The starting design was a 63-residue minibinder that lay with its second and third helices across strands and loops of a C1q domain-containing protein from Astyanax mexicanus. All structures and binding effects described here were computed, not measured.

Target sequence: ITILRMLMVCMCCSTGQTSIKTKHALSCVTVRPKVAFSAGIGPPQRILGPFNAETNLIYSKVLTNIGGAYNSHTGVFTAPVRGIYYIRFTGSEYGNTSNNIGVNLYKNEQILMHLGENGSDGLAKHISSGVTLELEAGDVVYTRLPEHYVLWGGPGFRTSFSGFLIFPM

Starting design: MTDREFEDILRGLRAGAPDEERADRALERAYARIVAGLATPREQRQANELTDAYIRYLRRRRQ

Backbone model:
Amino acid sequence: ITILRMLMVCMCCSTGQTSIKTKHALSCVTVRPKVAFSAGIGPPQRILGPFNAETNLIYSKVLTNIGGAYNSHTGVFTAPVRGIYYIRFTGSEYGNTSNNIGVNLYKNEQILMHLGENGSDGLAKHISSGVTLELEAGDVVYTRLPEHYVLWGGPGFRTSFSGFLIFPM
Amino acid sequence: MTDREFEDILRGLRAGAPDEERADRALERAYARIVAGLATPREQRQANELTDAYIRYLRRRRQ
Repeated sequence: ITILRMLMVCMCCSTGQTSIKTKHALSCVTVRPKVAFSAGIGPPQRILGPFNAETNLIYSKVLTNIGGAYNSHTGVFTAPVRGIYYIRFTGSEYGNTSNNIGVNLYKNEQILMHLGENGSDGLAKHISSGVTLELEAGDVVYTRLPEHYVLWGGPGFRTSFSGFLIFPM
Repeated sequence: MTDREFEDILRGLRAGAPDEERADRALERAYARIVAGLATPREQRQANELTDAYIRYLRRRRQ
């Protein structure tokens, strides 16, 4: 009986099919969580920064927030399940300043990545990077504008933050 | 956001018992003012302090 139950669970999980939520413990109980978000910094159009301290970036213009894991009030994505996630972040600036442009990507309280470009040439810039991350349930991912850096804010999702669950583990 | 509102929200976050909806709305308003260039340095520092506390709260609550 125990071995049969284990086999039933493994077969359901391997197919990735949605399980029926029932009182029967032997049902395939895997739910394929749907987690995806895309958000940008919205209007009004302007240069964000420079600021005298590293500043949290809130992408308040939400295009996608399936699963509700991105909080558009805080700019924080919280992984609802353990799994492998793809995260992408993009910054832009249109050459109206000599400040550097950039974005720091954080997991929990640790910086993972710095995306940046020197601004001294005064030219417009678009920079983007992505990463696959193994996250535990409750891990948080967010971005910050480095001290004295700038980014463009406005319509068009040119400064943006996105991610999705590739697969649960 | 008033200084009293800031202190109330920060205390709740640090104690692990925040009013999350109130904190969310206060942060939304604060960062909207920052993005619009209307925030003072004090208001910016307050928003950043609340965000830091909120991130620490979210991390702790997963335990």

On helix 2, binder Asp24 and Glu28 hydrogen-bonded to target Asn71 and His73, respectively, while Tyr31, Ile34 and Val35 covered the target's Arg46, Leu48, Phe51 and Ile58. On helix 3, binder Thr51, Tyr54, Ile55 and Leu58 met target Asn56, Thr74, Tyr142 and Val140, in that order. Salt bridges linked binder Asp52, Arg59 and Arg62 to target Arg144, Glu109 and Asp139.

## Design 1: Tyr54

With tyrosine 54 changed to arginine, predicted binding came out weaker than for the parent sequence. The ring had rested against target Thr74, and the variant could not be placed reliably. A positive charge may have suited this spot poorly.

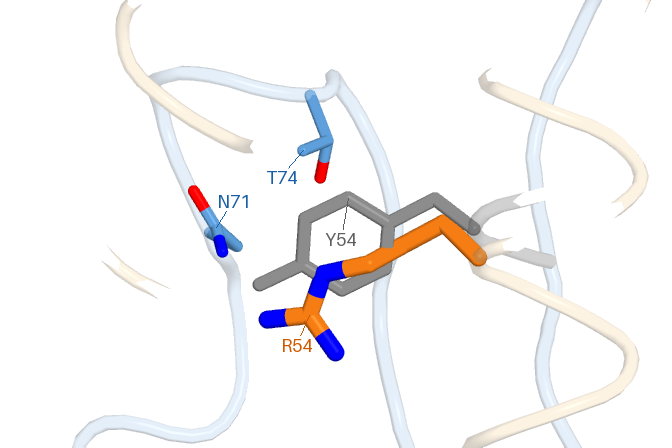
Tyrosine 54 (gray, old) to arginine (orange, new), with target Asn71 and Thr74 in blue. Here and below, any dashes link polar atoms that lie close in one sampled model; the text follows the consensus of the predictions, so the two can differ.

## Design 2: Ala36

According to the model, changing alanine 36 to glutamine likely had no effect on binding. Neither side chain made lasting contact with the target from this helix 2 position, and alanine stayed.

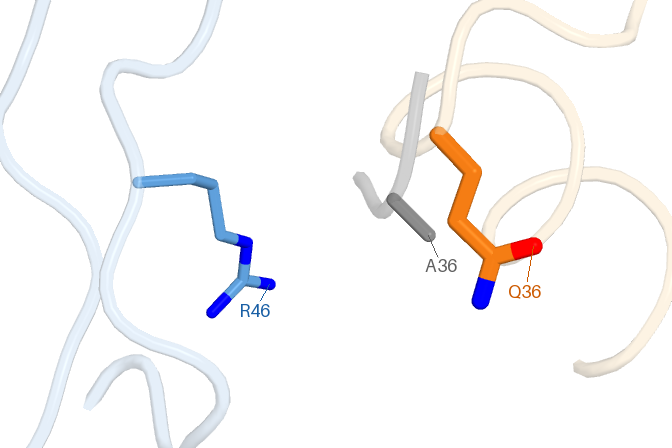
Alanine 36 to glutamine, with target Arg46.

## Design 3: Arg62

The predicted outcome of arginine 62 to leucine was no real change in binding. This loop residue still touched target Gly138 but lost its salt bridge to Asp139, suggesting that the charge pair added little. The edit was not kept.

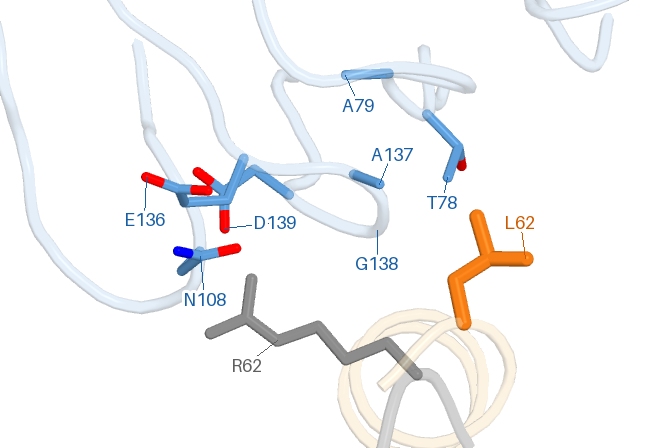
Arginine 62 to leucine, with target Ala137, Gly138 and Asp139.

## Design 4: Arg62

Changing arginine 62 to glutamine was expected to leave binding intact. Like leucine, glutamine held the contact with target Gly138 without the salt bridge. Polar and greasy side chains seemed equally acceptable, and arginine remained.

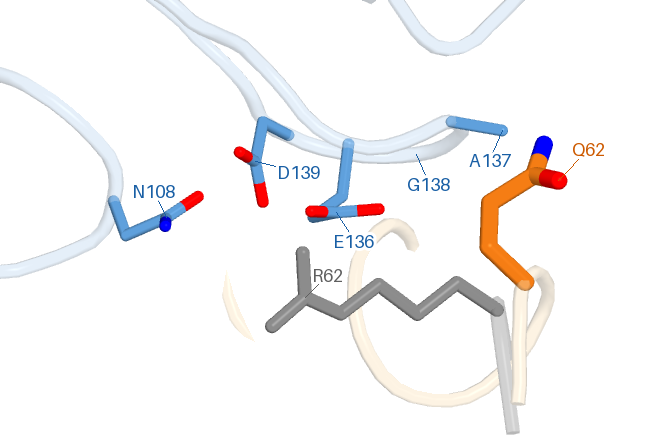
Arginine 62 to glutamine, with target Gly138 and Asp139.

## Design 5: Arg59

Compared with the parent sequence, the binder carrying arginine 59 to asparagine showed a gain in predicted affinity. It traded a salt bridge with target Glu109 for a hydrogen bond to Asn108. Binder Asp24 and Ile55 gained contacts and Tyr54 bonded to target Asn71, although Gln44 lost its bond to target Thr55. A shorter side chain may have let the helices settle closer. This became the parent sequence.

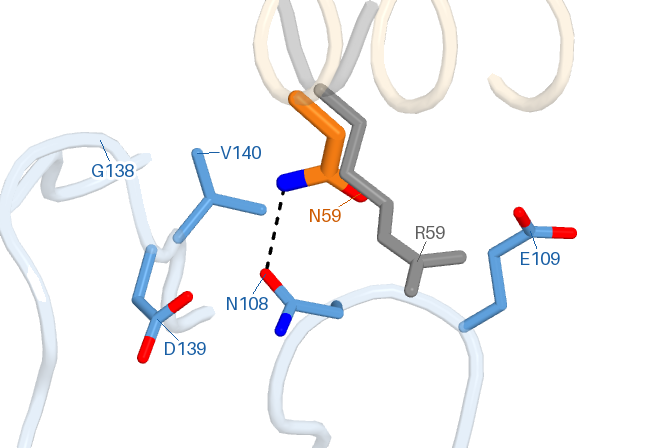
Arginine 59 to asparagine, with target Asn108 and Glu109.

## Design 6: Glu28

With glutamate 28 changed to histidine, the modelled binder appeared to underperform the parent sequence. Histidine still leaned on target His73 but no longer hydrogen-bonded to it, and binder Tyr54 and Asn59 lost their hydrogen bonds too. Glutamate probably helped hold the binder in position.

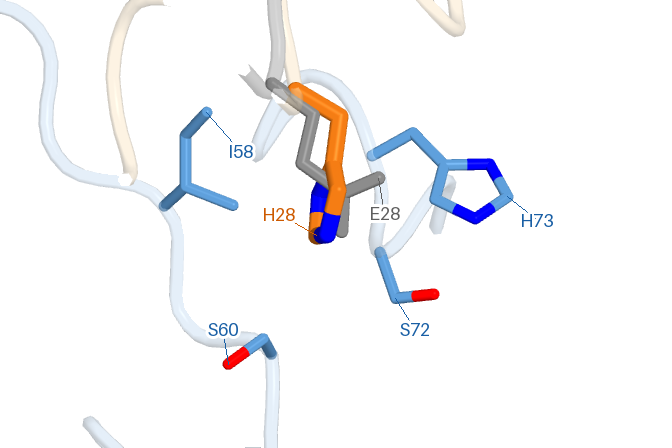
Glutamate 28 to histidine, with target Ser72 and His73.

## Design 7: Glu28

With glutamate 28 changed to isoleucine, computed binding came out far weaker than for the parent sequence, and no dependable arrangement emerged. Isoleucine's side chain cannot form hydrogen bonds, so both replacements pointed to the value of glutamate's bond to target His73.

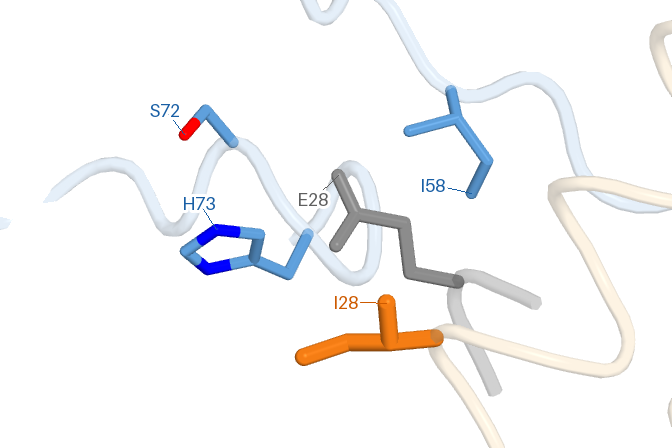
Glutamate 28 to isoleucine, with target Ile58, Ser72 and His73.

## Design 8: Arg25

The model indicated that changing arginine 25 to serine likely diminished binding. Arginine had lain against target His73, which serine was presumably too short to reach. A salt bridge regained between binder Arg62 and target Asp139 did not compensate.

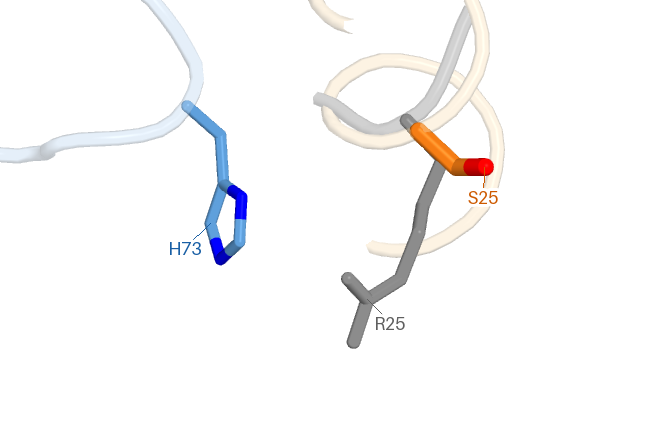
Arginine 25 to serine, with target His73.

## Design 9: Arg56

The computed outcome of arginine 56 to glutamate was a large loss of binding. Arginine had formed a salt bridge with target Glu109, so the edit would have set two negative charges side by side. Repulsion was a plausible cause, though the variant's placement was too uncertain to show it.

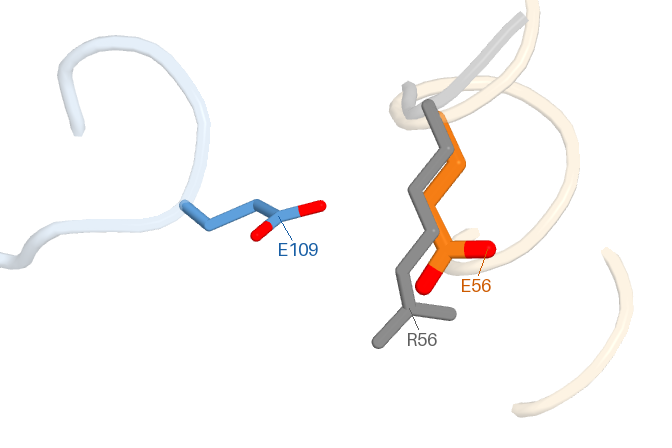
Arginine 56 to glutamate, with target Glu109.

## Design 10: Leu58

Changing leucine 58 to tyrosine was predicted to lower binding sharply. Leucine had sat against target Val140, a good hydrophobic match, and the variant found no convincing fit. The larger, rigid ring may have lacked room against that strand.

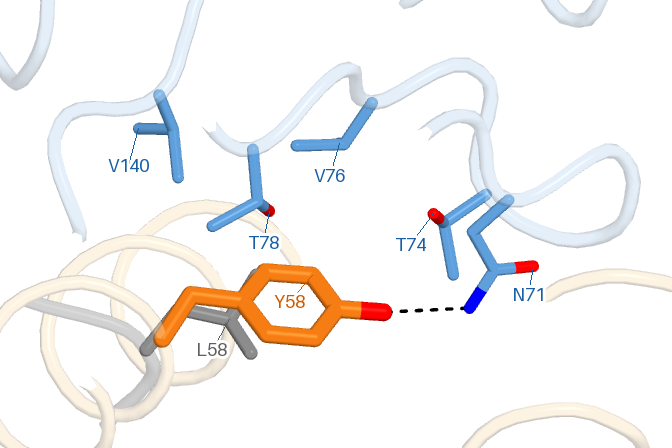
Leucine 58 to tyrosine, with target Val76, Thr78 and Val140.

## Design 11: Thr51

Relative to the parent sequence, the binder carrying threonine 51 to phenylalanine showed a large gain in predicted affinity. Threonine had touched only target Asn56, whereas phenylalanine also reached Val76, Tyr142 and Arg144. The ring probably buried strand surface that the small polar residue had left uncovered. The edit joined Asn59 in the parent sequence.

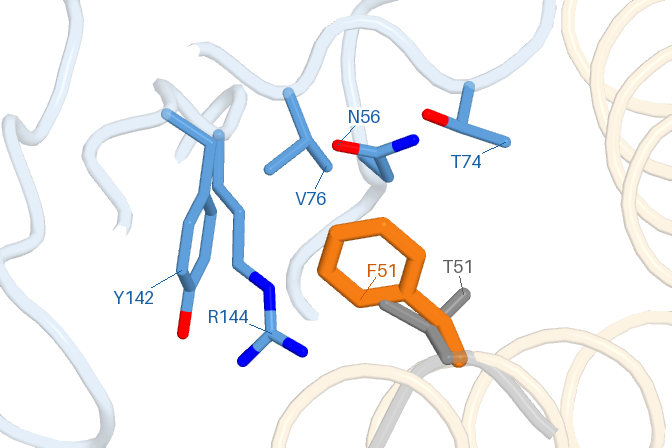
Threonine 51 to phenylalanine, with target Asn56, Val76, Tyr142 and Arg144.

## Design 12: Ile55

With isoleucine 55 changed to glutamate, the binder appeared to fall far behind the parent sequence in the model and could not be positioned with confidence. Isoleucine had nestled among target Val76, Asn108, Val140 and Tyr142. Burying a charge on this mostly hydrophobic patch was likely costly.

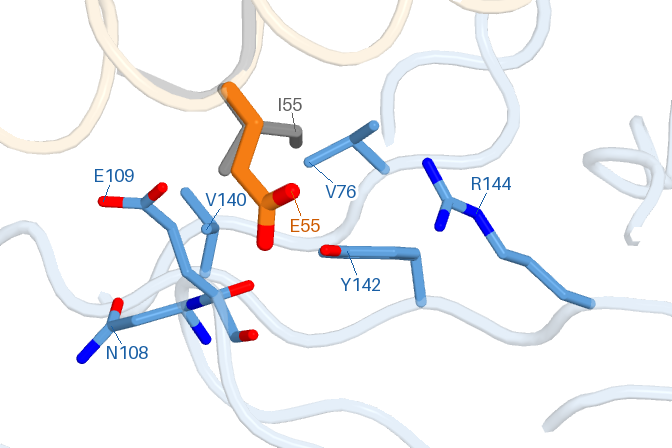
Isoleucine 55 to glutamate, overlaid on the parent's pose, with target Val76, Asn108, Val140 and Tyr142.

## Design 13: Asn59

With asparagine 59 changed to leucine, predicted binding came out stronger than for the parent sequence. By then asparagine only rested against target Asn108, without a hydrogen bond. Leucine covered both Asn108 and Glu109, while binder Ile55 lost touch with Asn108. Compact packing seemed to matter more here than polar bonding, and leucine was carried forward.

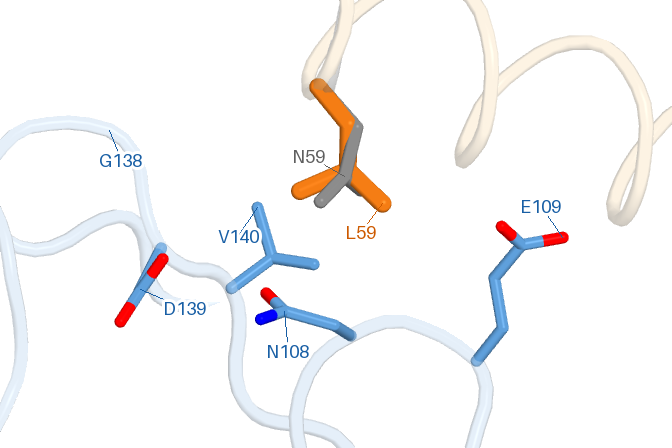
Asparagine 59 to leucine, with target Asn108 and Glu109.

## Design 14: Tyr54

By the model's account, changing tyrosine 54 to phenylalanine likely made no difference to binding. The ring stayed against target Thr74, while the hydrogen bond to Asn71 was lost. The hydroxyl therefore looked dispensable, though tyrosine was retained.

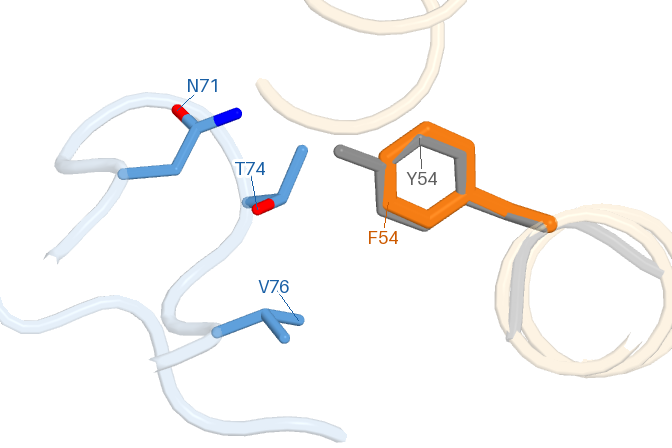
Tyrosine 54 to phenylalanine, with target Asn71, Thr74 and Val76.

## Design 15: Tyr54

The modelled outcome of tyrosine 54 to methionine was essentially unchanged binding. Methionine kept neither the bond to target Asn71 nor steady contact with Thr74, while binder Arg25 regained contact with target His73. Even the ring seemed optional in this parent sequence, which stayed as it was.

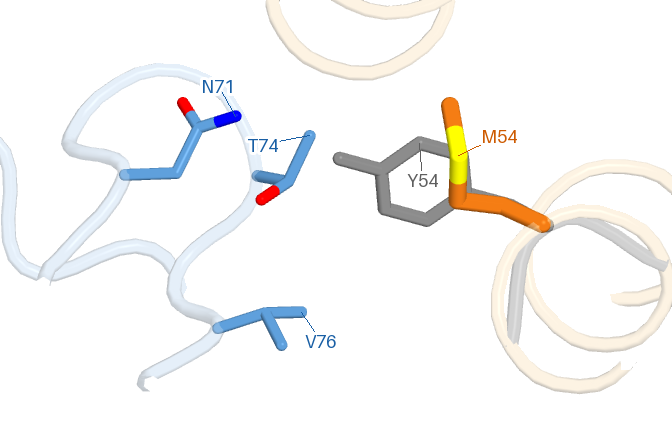
Tyrosine 54 to methionine, with target Asn71, Thr74 and Val76.

## Design 16: Tyr31

Changing tyrosine 31 to asparagine was expected to leave binding about the same. Tyrosine had spread over target Thr55, Asn56 and Ile58. Asparagine kept the Ile58 contact and hydrogen-bonded to the backbone of Asn56, perhaps offsetting the lost packing. The edit was not adopted.

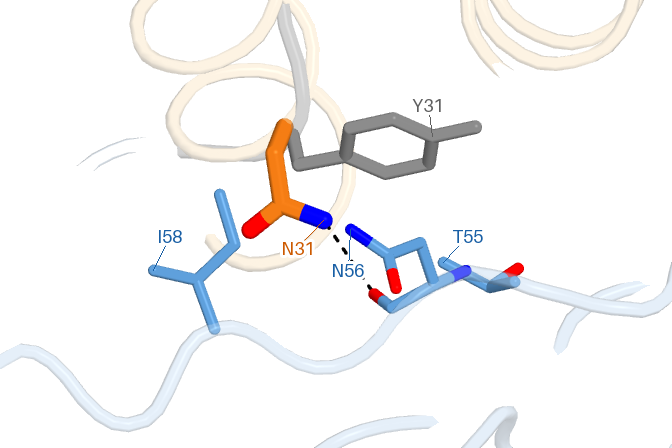
Tyrosine 31 to asparagine, with target Thr55, Asn56 and Ile58.

## Design 17: Tyr54

Against the parent sequence, the binder carrying tyrosine 54 to histidine showed no real change in predicted affinity. Histidine only grazed target Thr74 and made no bond to Asn71, and tyrosine again stayed. Arginine alone had been harmful here, possibly through its charge, although it was tried in an earlier parent sequence.

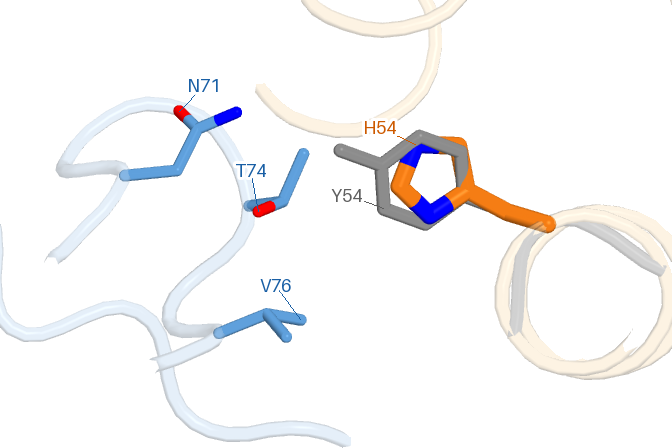
Tyrosine 54 to histidine, with target Asn71, Thr74 and Val76.

## Design 18: Val35

With valine 35 changed to leucine, the modelled binder appeared to match the parent sequence. Leucine extended beyond target Leu48 to the target's Phe51, Thr55 and Leu57, and binder Gln44 gained hydrogen bonds to target Thr55 and the Ala53 backbone. The richer contacts did not explain the flat result, and valine was kept.

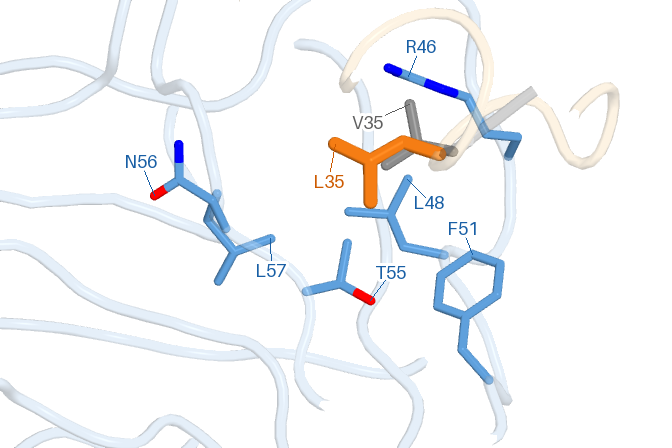
Valine 35 to leucine, with target Leu48, Phe51, Thr55 and Leu57.

## What the predictions favored

The best was design 13, which differed from the start by threonine 51 to phenylalanine and arginine 59 to leucine, and was predicted to bind far better, with a confidently modelled interface.

Final design: MTDREFEDILRGLRAGAPDEERADRALERAYARIVAGLATPREQRQANELFDAYIRYLLRRRQ

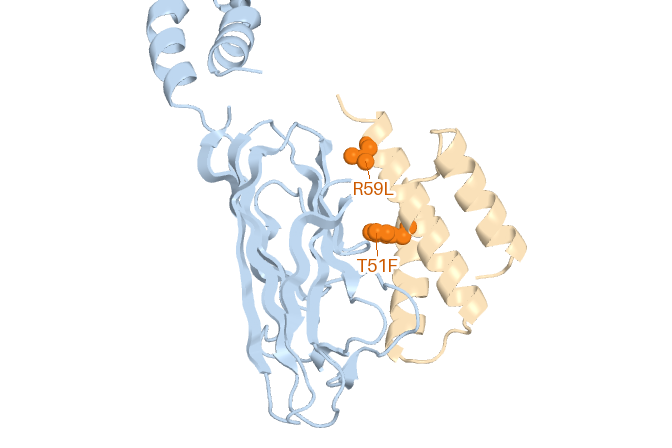
The final complex, with the target pale blue, the binder pale orange and the changed binder side chains, Phe51 and Leu59, as orange spheres.

The predictions favored a hydrophobic face on helix 3 against the target strands bearing Val76, Val140 and Tyr142. On the binder, that meant an aromatic ring at 51, aliphatic side chains at 55 and 58, and leucine at 59 beside target Asn108 and Glu109. Around this core, they favored glutamate at 28 and arginine at 25 near target His73, and arginine at 56 opposite target Glu109.

Binder positions 31, 35, 36 and 62 tolerated the replacements tried, as did 54 apart from arginine, and extra contacts alone did not guarantee a gain. The predictions argued against acidic residues at 55 or 56, a bulky ring at 58, a short side chain at 25, and giving up the hydrogen bond from binder Glu28 to target His73.